Biochemist: The target is an AbrB family transcriptional regulator from the Terrabacteria group.

Target sequence: MKATGIVRRIDDLGRVVIPKEMRRTLGVANGDPIEFFVEGDRIILRKYNPGCVMCGSVTDVKELRGKSICASCVSEIVESVGARV

Starting minibinder sequence: SDYAKLRRVVKITFKPYVKRRLRKKGGFSEAEVDRIADELLDDLMPELISYFIARHGGKISIAELLRKVRALAKEMRANGELSAADMAAVNQ

This is the structural model for those sequences.
């Protein structure tokens, strides 16, 4: 864990600015979903990656226009569909 | 071109299968299911066509593949797996 020296205030609507440099480092753009975790006295934010759209796996996934599909599901679709031709 | 027709007909024919898989997984609206199925098939199309060709010993023409996929679509229509509108589109 690395201290940044950056301090931001939460506003009366519960909003806090994620610093631009942190967004760039994490590859987070406007509109990207963020997942919130609570760990002890900390709130942890990370880019939300929901896993494979077909099976939910988080391993061996590739991004497909903002969605993920795993290699296993790619193979299964190609073989199941292809066998019928 | 025959290749462009093949891509379109493959997509129409197999979109119901992909949509069923997405629905079974859950968590998507019907609009999302439709859009994701389109995007997946577009991106997987080169692998699908390569698989079709390899399955036939590498010697099948695009025109013959098109005929085979249309024949499958007709079977799927008879089995209720494909809508009448989709079957009409396959035949164009």
């Amino acid at each position: 864990m690395k201290a940044t020296g950056i301090v931001r205030r939460i506003d009366d609507l519960g909003r806090v600015v994620i610093p631009k440099e942190m967004r760039r480092t994490l590859g987070v753009a406007n509109g990207d979903p963020i997942e919130f975790f609570v760990e002890g006295d900390r709130i942890i934010l990370r880019k939300y990656n929901p896993g494979c759209v077909m099976c939910g796996s988080v391993t061996d996934v590739k991004e497909l226009r903002g969605k993920s599909i795993c290699a296993s599901c790619v193979s299964e679709i190609v073989e199941s569909v292809g066998a019928r031709v | 071109s025959d290749y462009a027709k093949l891509r379109r007909v493959v997509k129409i024919t197999f979109k119901p299968y992909v949509k069923r898989r997405l629905r079974k997984k859950g968590g998507f609206s019907e609009a999302e299911v439709d859009r994701i199925a389109d995007e997946l098939l577009d991106d997987l199309m080169p692998e699908l066509i390569s698989y079709f060709i390899a399955r036939h010993g590498g010697k099948i023409s695009i025109a013959e593949l098109l005929r085979k996929v249309r024949a499958l679509a007709k079977e799927m229509r008879a089995n209720g797996e494909l809508s009448a509108a989709d079957m009409a589109a396959v035949n164009q």

Structural biologist: All the structures and outcomes here are computed predictions, untested by experiment.

Biochemist: What does D42G+L48F do to the starting binder?

Structural biologist: The pair is predicted to be neutral. In the binder's second helix, Leu48 rests against target Val78 and Val81, and Phe48 reaches Ile77 as well. Binder Asp42 only grazes target Arg65, so glycine has little contact to lose. The start remains the parent, the best design so far and the one that receives new edits.

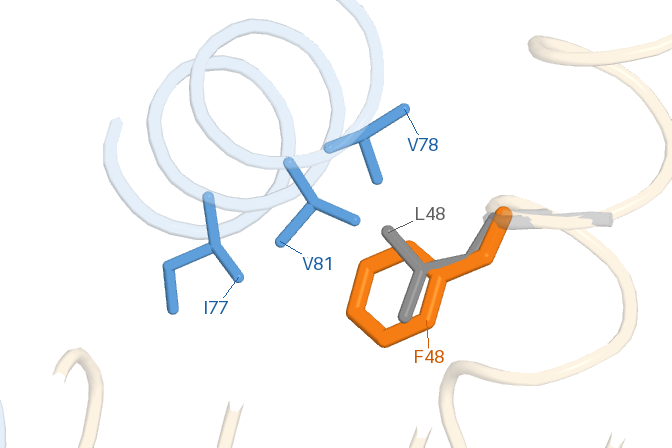
L48F beside target Ile77, Val78 and Val81, with the old side chain gray, the new one orange and target residues blue. Throughout, dashed lines are the polar contacts of just the one model drawn; the text follows the consensus of the predictions, so the two can differ.

Biochemist: How about E39I, in the same helix?

Structural biologist: Predicted affinity is about the same, so the parent stays. Binder Glu39 lies against target Arg65, while isoleucine touches both Arg65 and Leu64. The added nonpolar contact may offset the loss of a negative charge near arginine.

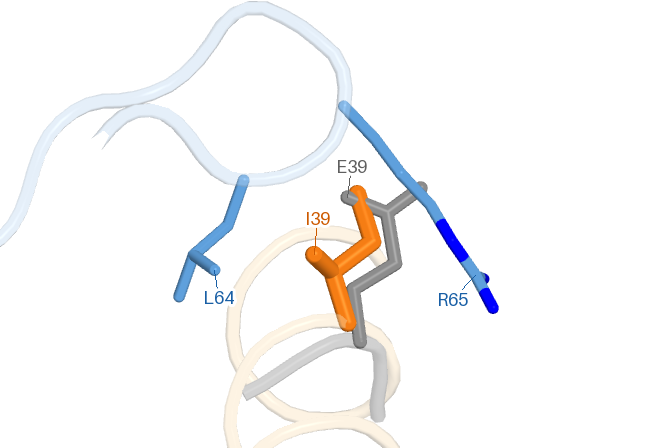
E39I with target Leu64 and Arg65.

Biochemist: And R21Y, in the first helix?

Structural biologist: That edit is predicted to be deleterious. Binder Arg21 lies along target Met54 and forms a salt bridge with target Glu76. Tyrosine cannot supply that positive charge, which may be the problem, but this design has no reliable placement on the target from which to read new contacts.

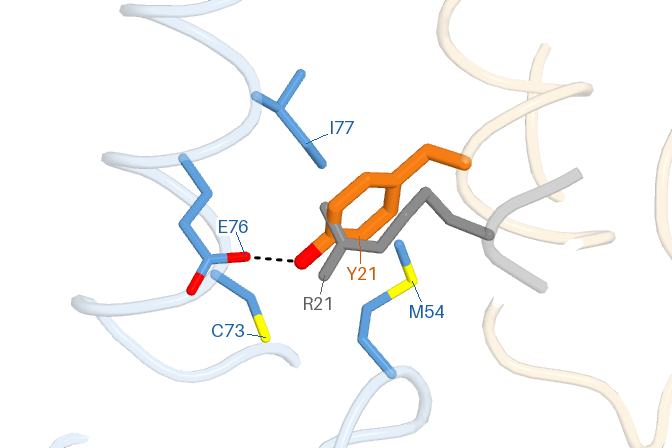
R21Y with target Met54, Cys73, Glu76 and Ile77.

Biochemist: What happens with F28W?

Structural biologist: It comes out neutral in the prediction and is not kept. Phe28, in a binder loop, touches target Val53. Tryptophan keeps that contact and extends to target Lys67, so there seems to be room for a larger ring but little reward.

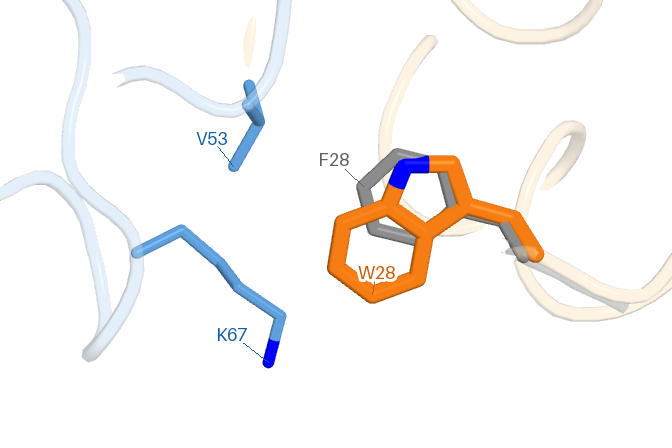
F28W with target Val53 and Lys67.

Biochemist: What about E39Q+L40E, in the second helix?

Structural biologist: Predicted affinity is lower. In the parent, binder Glu39 meets target Arg65 and binder Leu40 meets target Ile69. Putting a carboxylate against isoleucine is plausibly costly, but the new complex is too uncertain to interpret, and neither edit appears alone.

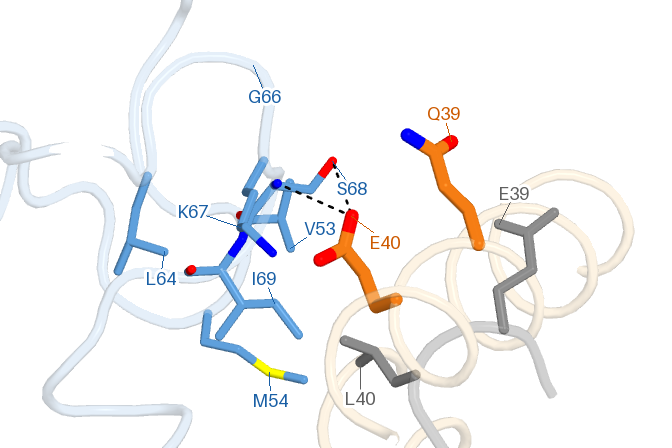
E39Q+L40E with target residues including Leu64, Lys67 and Ile69.

Biochemist: How does F52L fare?

Structural biologist: It is predicted to be beneficial, and this design becomes the parent. In the second helix, binder Phe52 covers target Val81, Gly82 and Val85, and leucine keeps Gly82 and Val85. Elsewhere, binder Phe14 and Val18 gain target Ile77, and binder Tyr17 gains target Ser80. In exchange, binder Phe14 and Val69 leave target Val85, and binder Leu44 leaves Ile77. The smaller side chain may let the target helix settle differently against the binder.

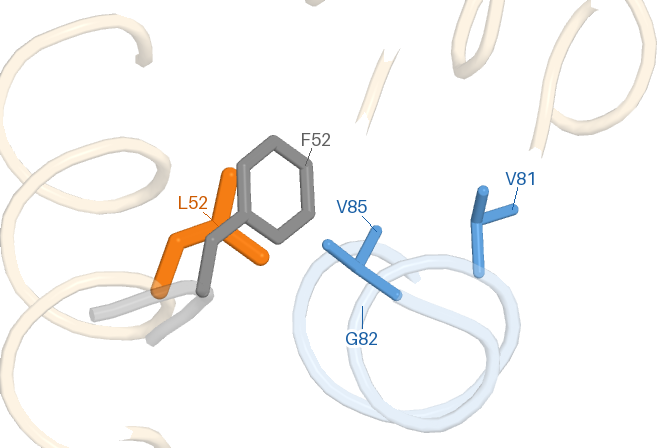
F52L with target Val81, Gly82 and Val85.

Biochemist: On that parent, what does Y17F+K25R do?

Structural biologist: Together they lower predicted affinity. Both sit in the first helix. Binder Tyr17 touches target Ile77, Ser80 and Val81, whereas Phe17 touches Val81 and Arg84. Binder Arg25 keeps lysine's contacts with target Met54 and Cys55 and adds Val53. This design alone cannot tell us which edit is responsible.

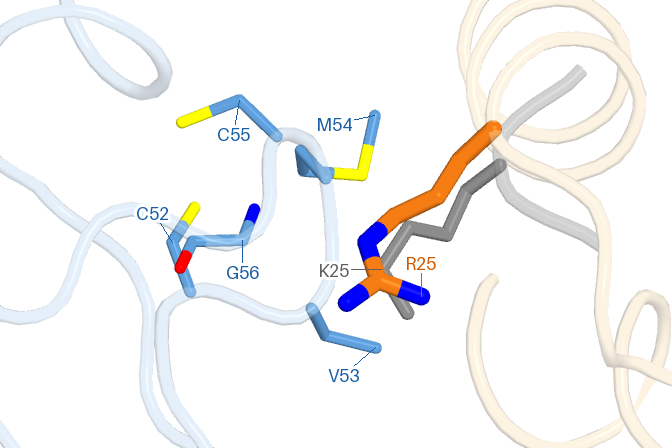
K25R with the target stretch from Cys52 to Gly56.

Biochemist: And Y17F by itself?

Structural biologist: Alone, it is predicted to be deleterious, so it could account for the pair's result. Binder Phe17 keeps target Ile77, Ser80 and Val81 and adds Glu76, while binder Phe14 loses Ile77. The tyrosine hydroxyl seems useful beside these partly polar neighbors, although the contacts do not show exactly why.

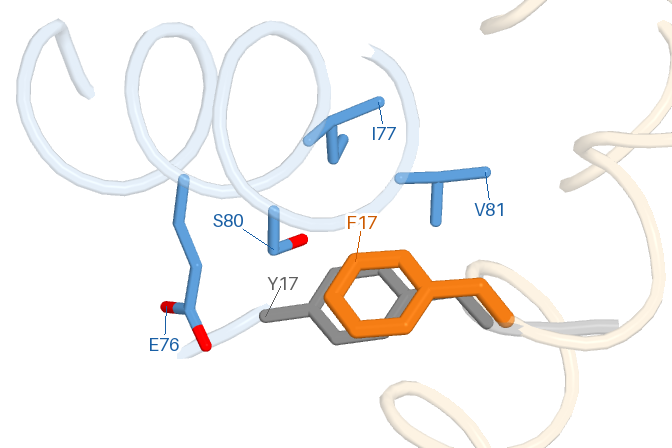
Y17F with target Glu76, Ile77, Ser80 and Val81.

Biochemist: What does K25Y give?

Structural biologist: Lower predicted affinity. Binder Lys25 lies against Met54 and Cys55 in a target loop, and tyrosine spreads onto Val53 and Gly56 too. The wider contact does not explain the decline. Perhaps a flexible, positively charged chain suits this spot better than a rigid ring.

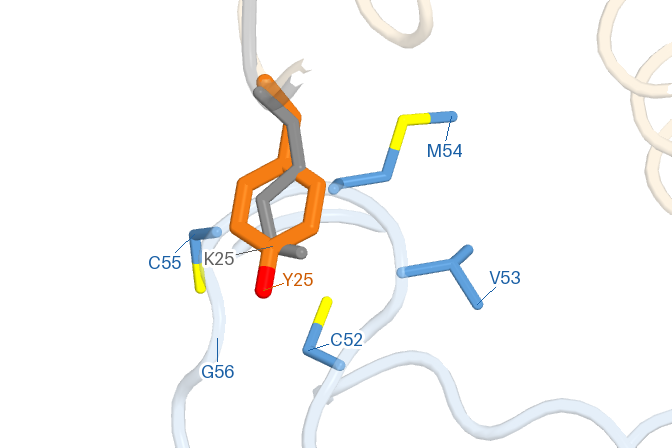
K25Y with the target stretch from Cys52 to Gly56.

Biochemist: How about H56W, in the second helix?

Structural biologist: The edit is predicted to be deleterious, so the parent still carries only F52L. Binder His56 makes a hydrogen bond to the backbone of target Val85. Tryptophan leans on that valine without the bond, and binder Phe14 loses target Ile77. The extra bulk apparently fails to replace the polar interaction.

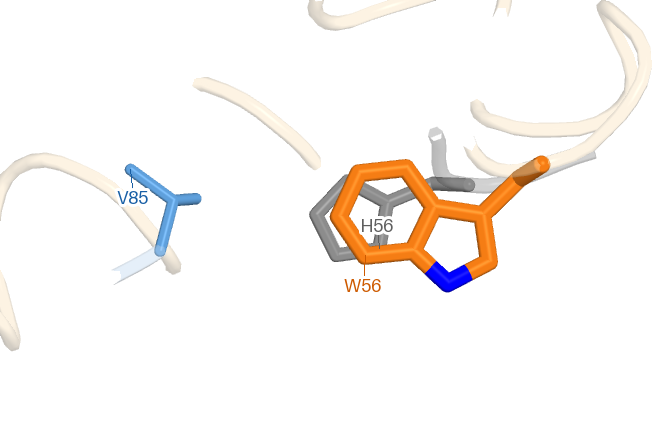
H56W with target Val85.

Biochemist: What happens with F14A, in the first helix?

Structural biologist: Predicted affinity is higher, and F14A joins the parent. Binder Phe14 contacts target Ile77, Val78 and Val81, while alanine only brushes Ser80 and Val81. Some packing elsewhere goes too, but target Glu79 gains a hydrogen bond from binder Tyr51 and a salt bridge from binder Arg55, and binder Leu52 reaches Val81. Removing the ring may let the target sit better against the second helix.

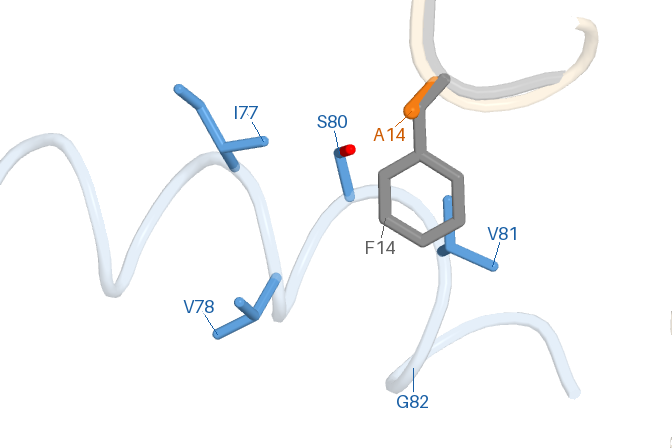
F14A with target Ile77, Val78, Ser80, Val81 and Gly82.

Biochemist: And Y51M+N79E?

Structural biologist: This pair is predicted to be beneficial, and both edits are carried forward. Binder Tyr51 touches target Val78 and bonds to target Glu79, whereas methionine gives up the bond and lies against target Ser75 and Val78. In the third helix, binder Asn79 scarcely reaches target Arg84, but the new glutamate forms a salt bridge with it, as binder Glu81 loses its own. Binder Glu39 also gains a salt bridge to target Arg65. Either edit, or both, could supply the benefit.

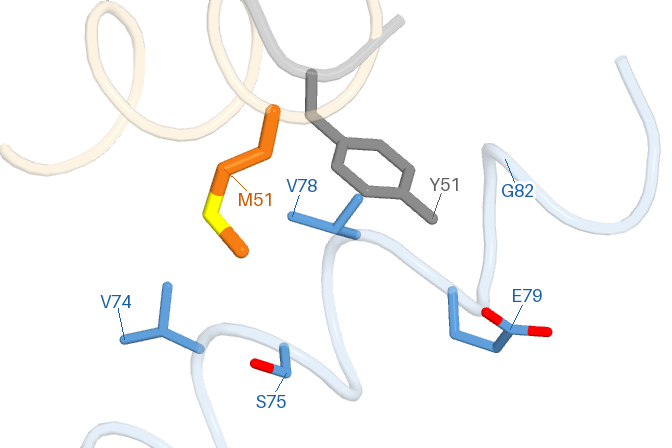
Y51M with target Val74, Ser75, Val78, Glu79 and Gly82.

Biochemist: What does L44V do to this parent?

Structural biologist: It lowers predicted affinity. From the second helix, binder Leu44 reaches a hydrophobic patch of target Leu64, Ile69 and Val74. Valine only skims Leu64 and Val74, and the bridge from binder Glu39 to target Arg65 disappears. Valine is probably too short, and it also favors helices less than leucine does.

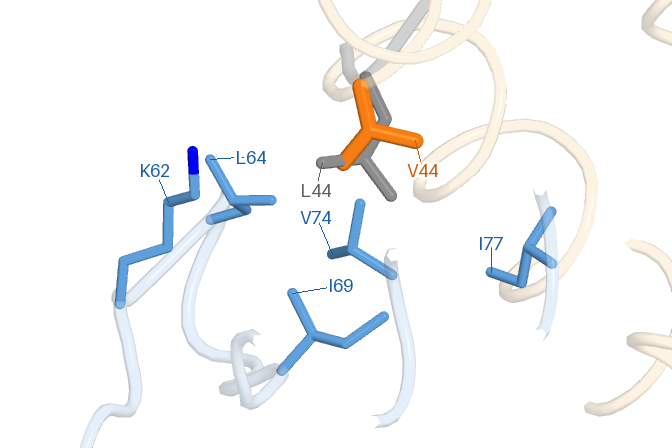
L44V with target Lys62, Leu64, Ile69, Val74 and Ile77.

Biochemist: What about K25R on its own?

Structural biologist: It is predicted to be neutral, and the parent keeps lysine. Binder Lys25 touches target Met54 and Cys55, while arginine touches Val53 and Cys55 and donates a hydrogen bond to the backbone of target Pro50. Either long, positive side chain seems acceptable.

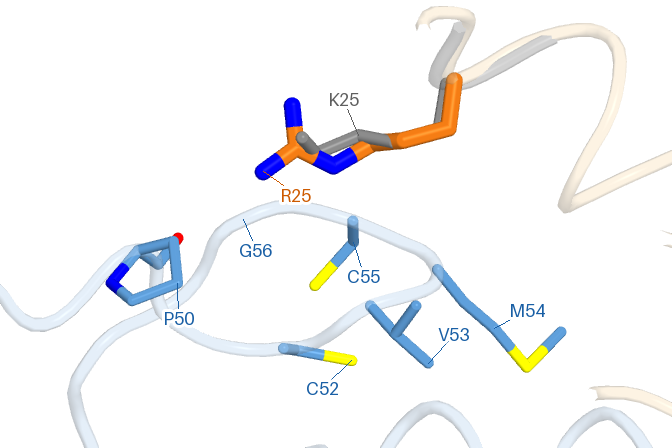
K25R with target Pro50 and the stretch from Cys52 to Gly56.

Biochemist: How does L44F fare?

Structural biologist: Predicted affinity is lower than the parent's. Binder Phe44 keeps leucine's contacts with target Leu64 and Ile69 but trades Val74 for Lys62, and binder Glu39 again loses its salt bridge. Taken with valine, this suggests that the patch needs a particular shape as well as a nonpolar partner.

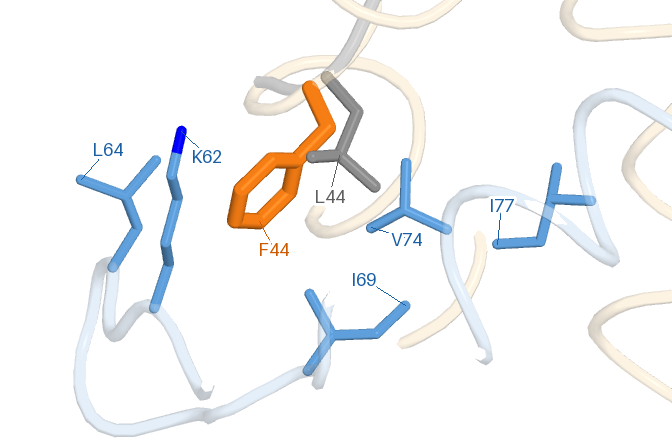
L44F with target Lys62, Leu64, Ile69, Val74 and Ile77.

Biochemist: And R21H+L44M?

Structural biologist: That design is predicted to be strongly deleterious. Binder His21 still touches target Met54 but lacks arginine's hydrogen bond to that backbone and its salt bridge to target Glu76. Binder Met44 keeps target Val74 and adds Ile77, but leaves Leu64 and Ile69. Both changes could hurt, and their shares cannot be separated.

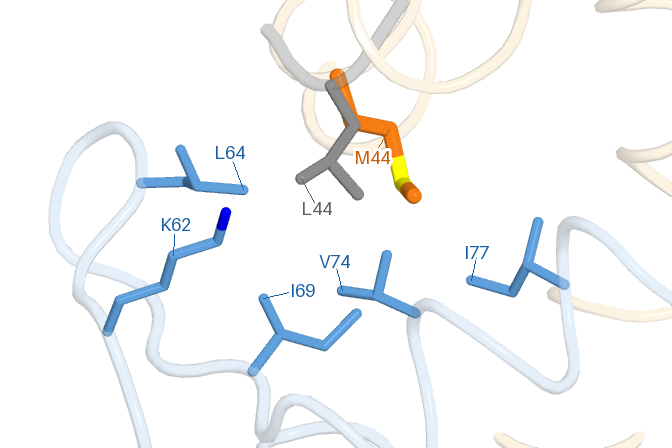
L44M with target Lys62, Leu64, Ile69, Val74 and Ile77.

Biochemist: Which design is best overall?

Structural biologist: The one carrying F14A+Y51M+F52L+N79E, whose predicted affinity is far higher than the start's and whose interface is modelled with confidence.

Its sequence: SDYAKLRRVVKITAKPYVKRRLRKKGGFSEAEVDRIADELLDDLMPELISMLIARHGGKISIAELLRKVRALAKEMRAEGELSAADMAAVNQ

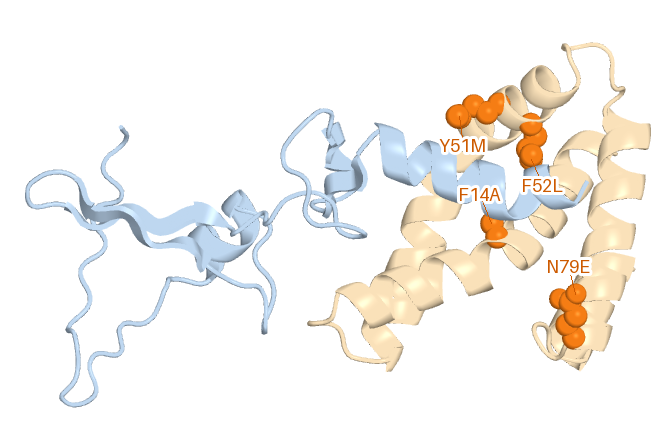
The whole final complex, with the target pale blue, the binder pale orange and side chains that differ from the start as orange spheres.

Biochemist: So what does this target want from a binder?

Structural biologist: The predictions favor moderately sized nonpolar side chains along the target helix, where binder Leu48, Met51 and Leu52 meet target Ile77, Val78 and Val81. Alanine at binder position 14 and leucine at 52 both do better than phenylalanine. Binder Leu44 appears well matched to target Leu64, Ile69 and Val74.

Around that core, they favor polar partners. Binder Arg21 links target Met54 and Glu76, and in the best design binder Tyr17 also hydrogen bonds to Glu76. Binder position 25 takes lysine or arginine. Binder Arg55 pairs with target Glu79, binder Glu39 and Asp43 with target Arg65, and binder Glu75 and Glu79 with target Arg84, although the worth of each bridge is not isolated.

The predictions argue against tyrosine at binder position 21 or 25, phenylalanine at 17, valine or phenylalanine at 44, tryptophan at 56 and, less certainly, glutamate at 40. On this surface, a side chain that touches more of the target is not necessarily predicted to bind it better.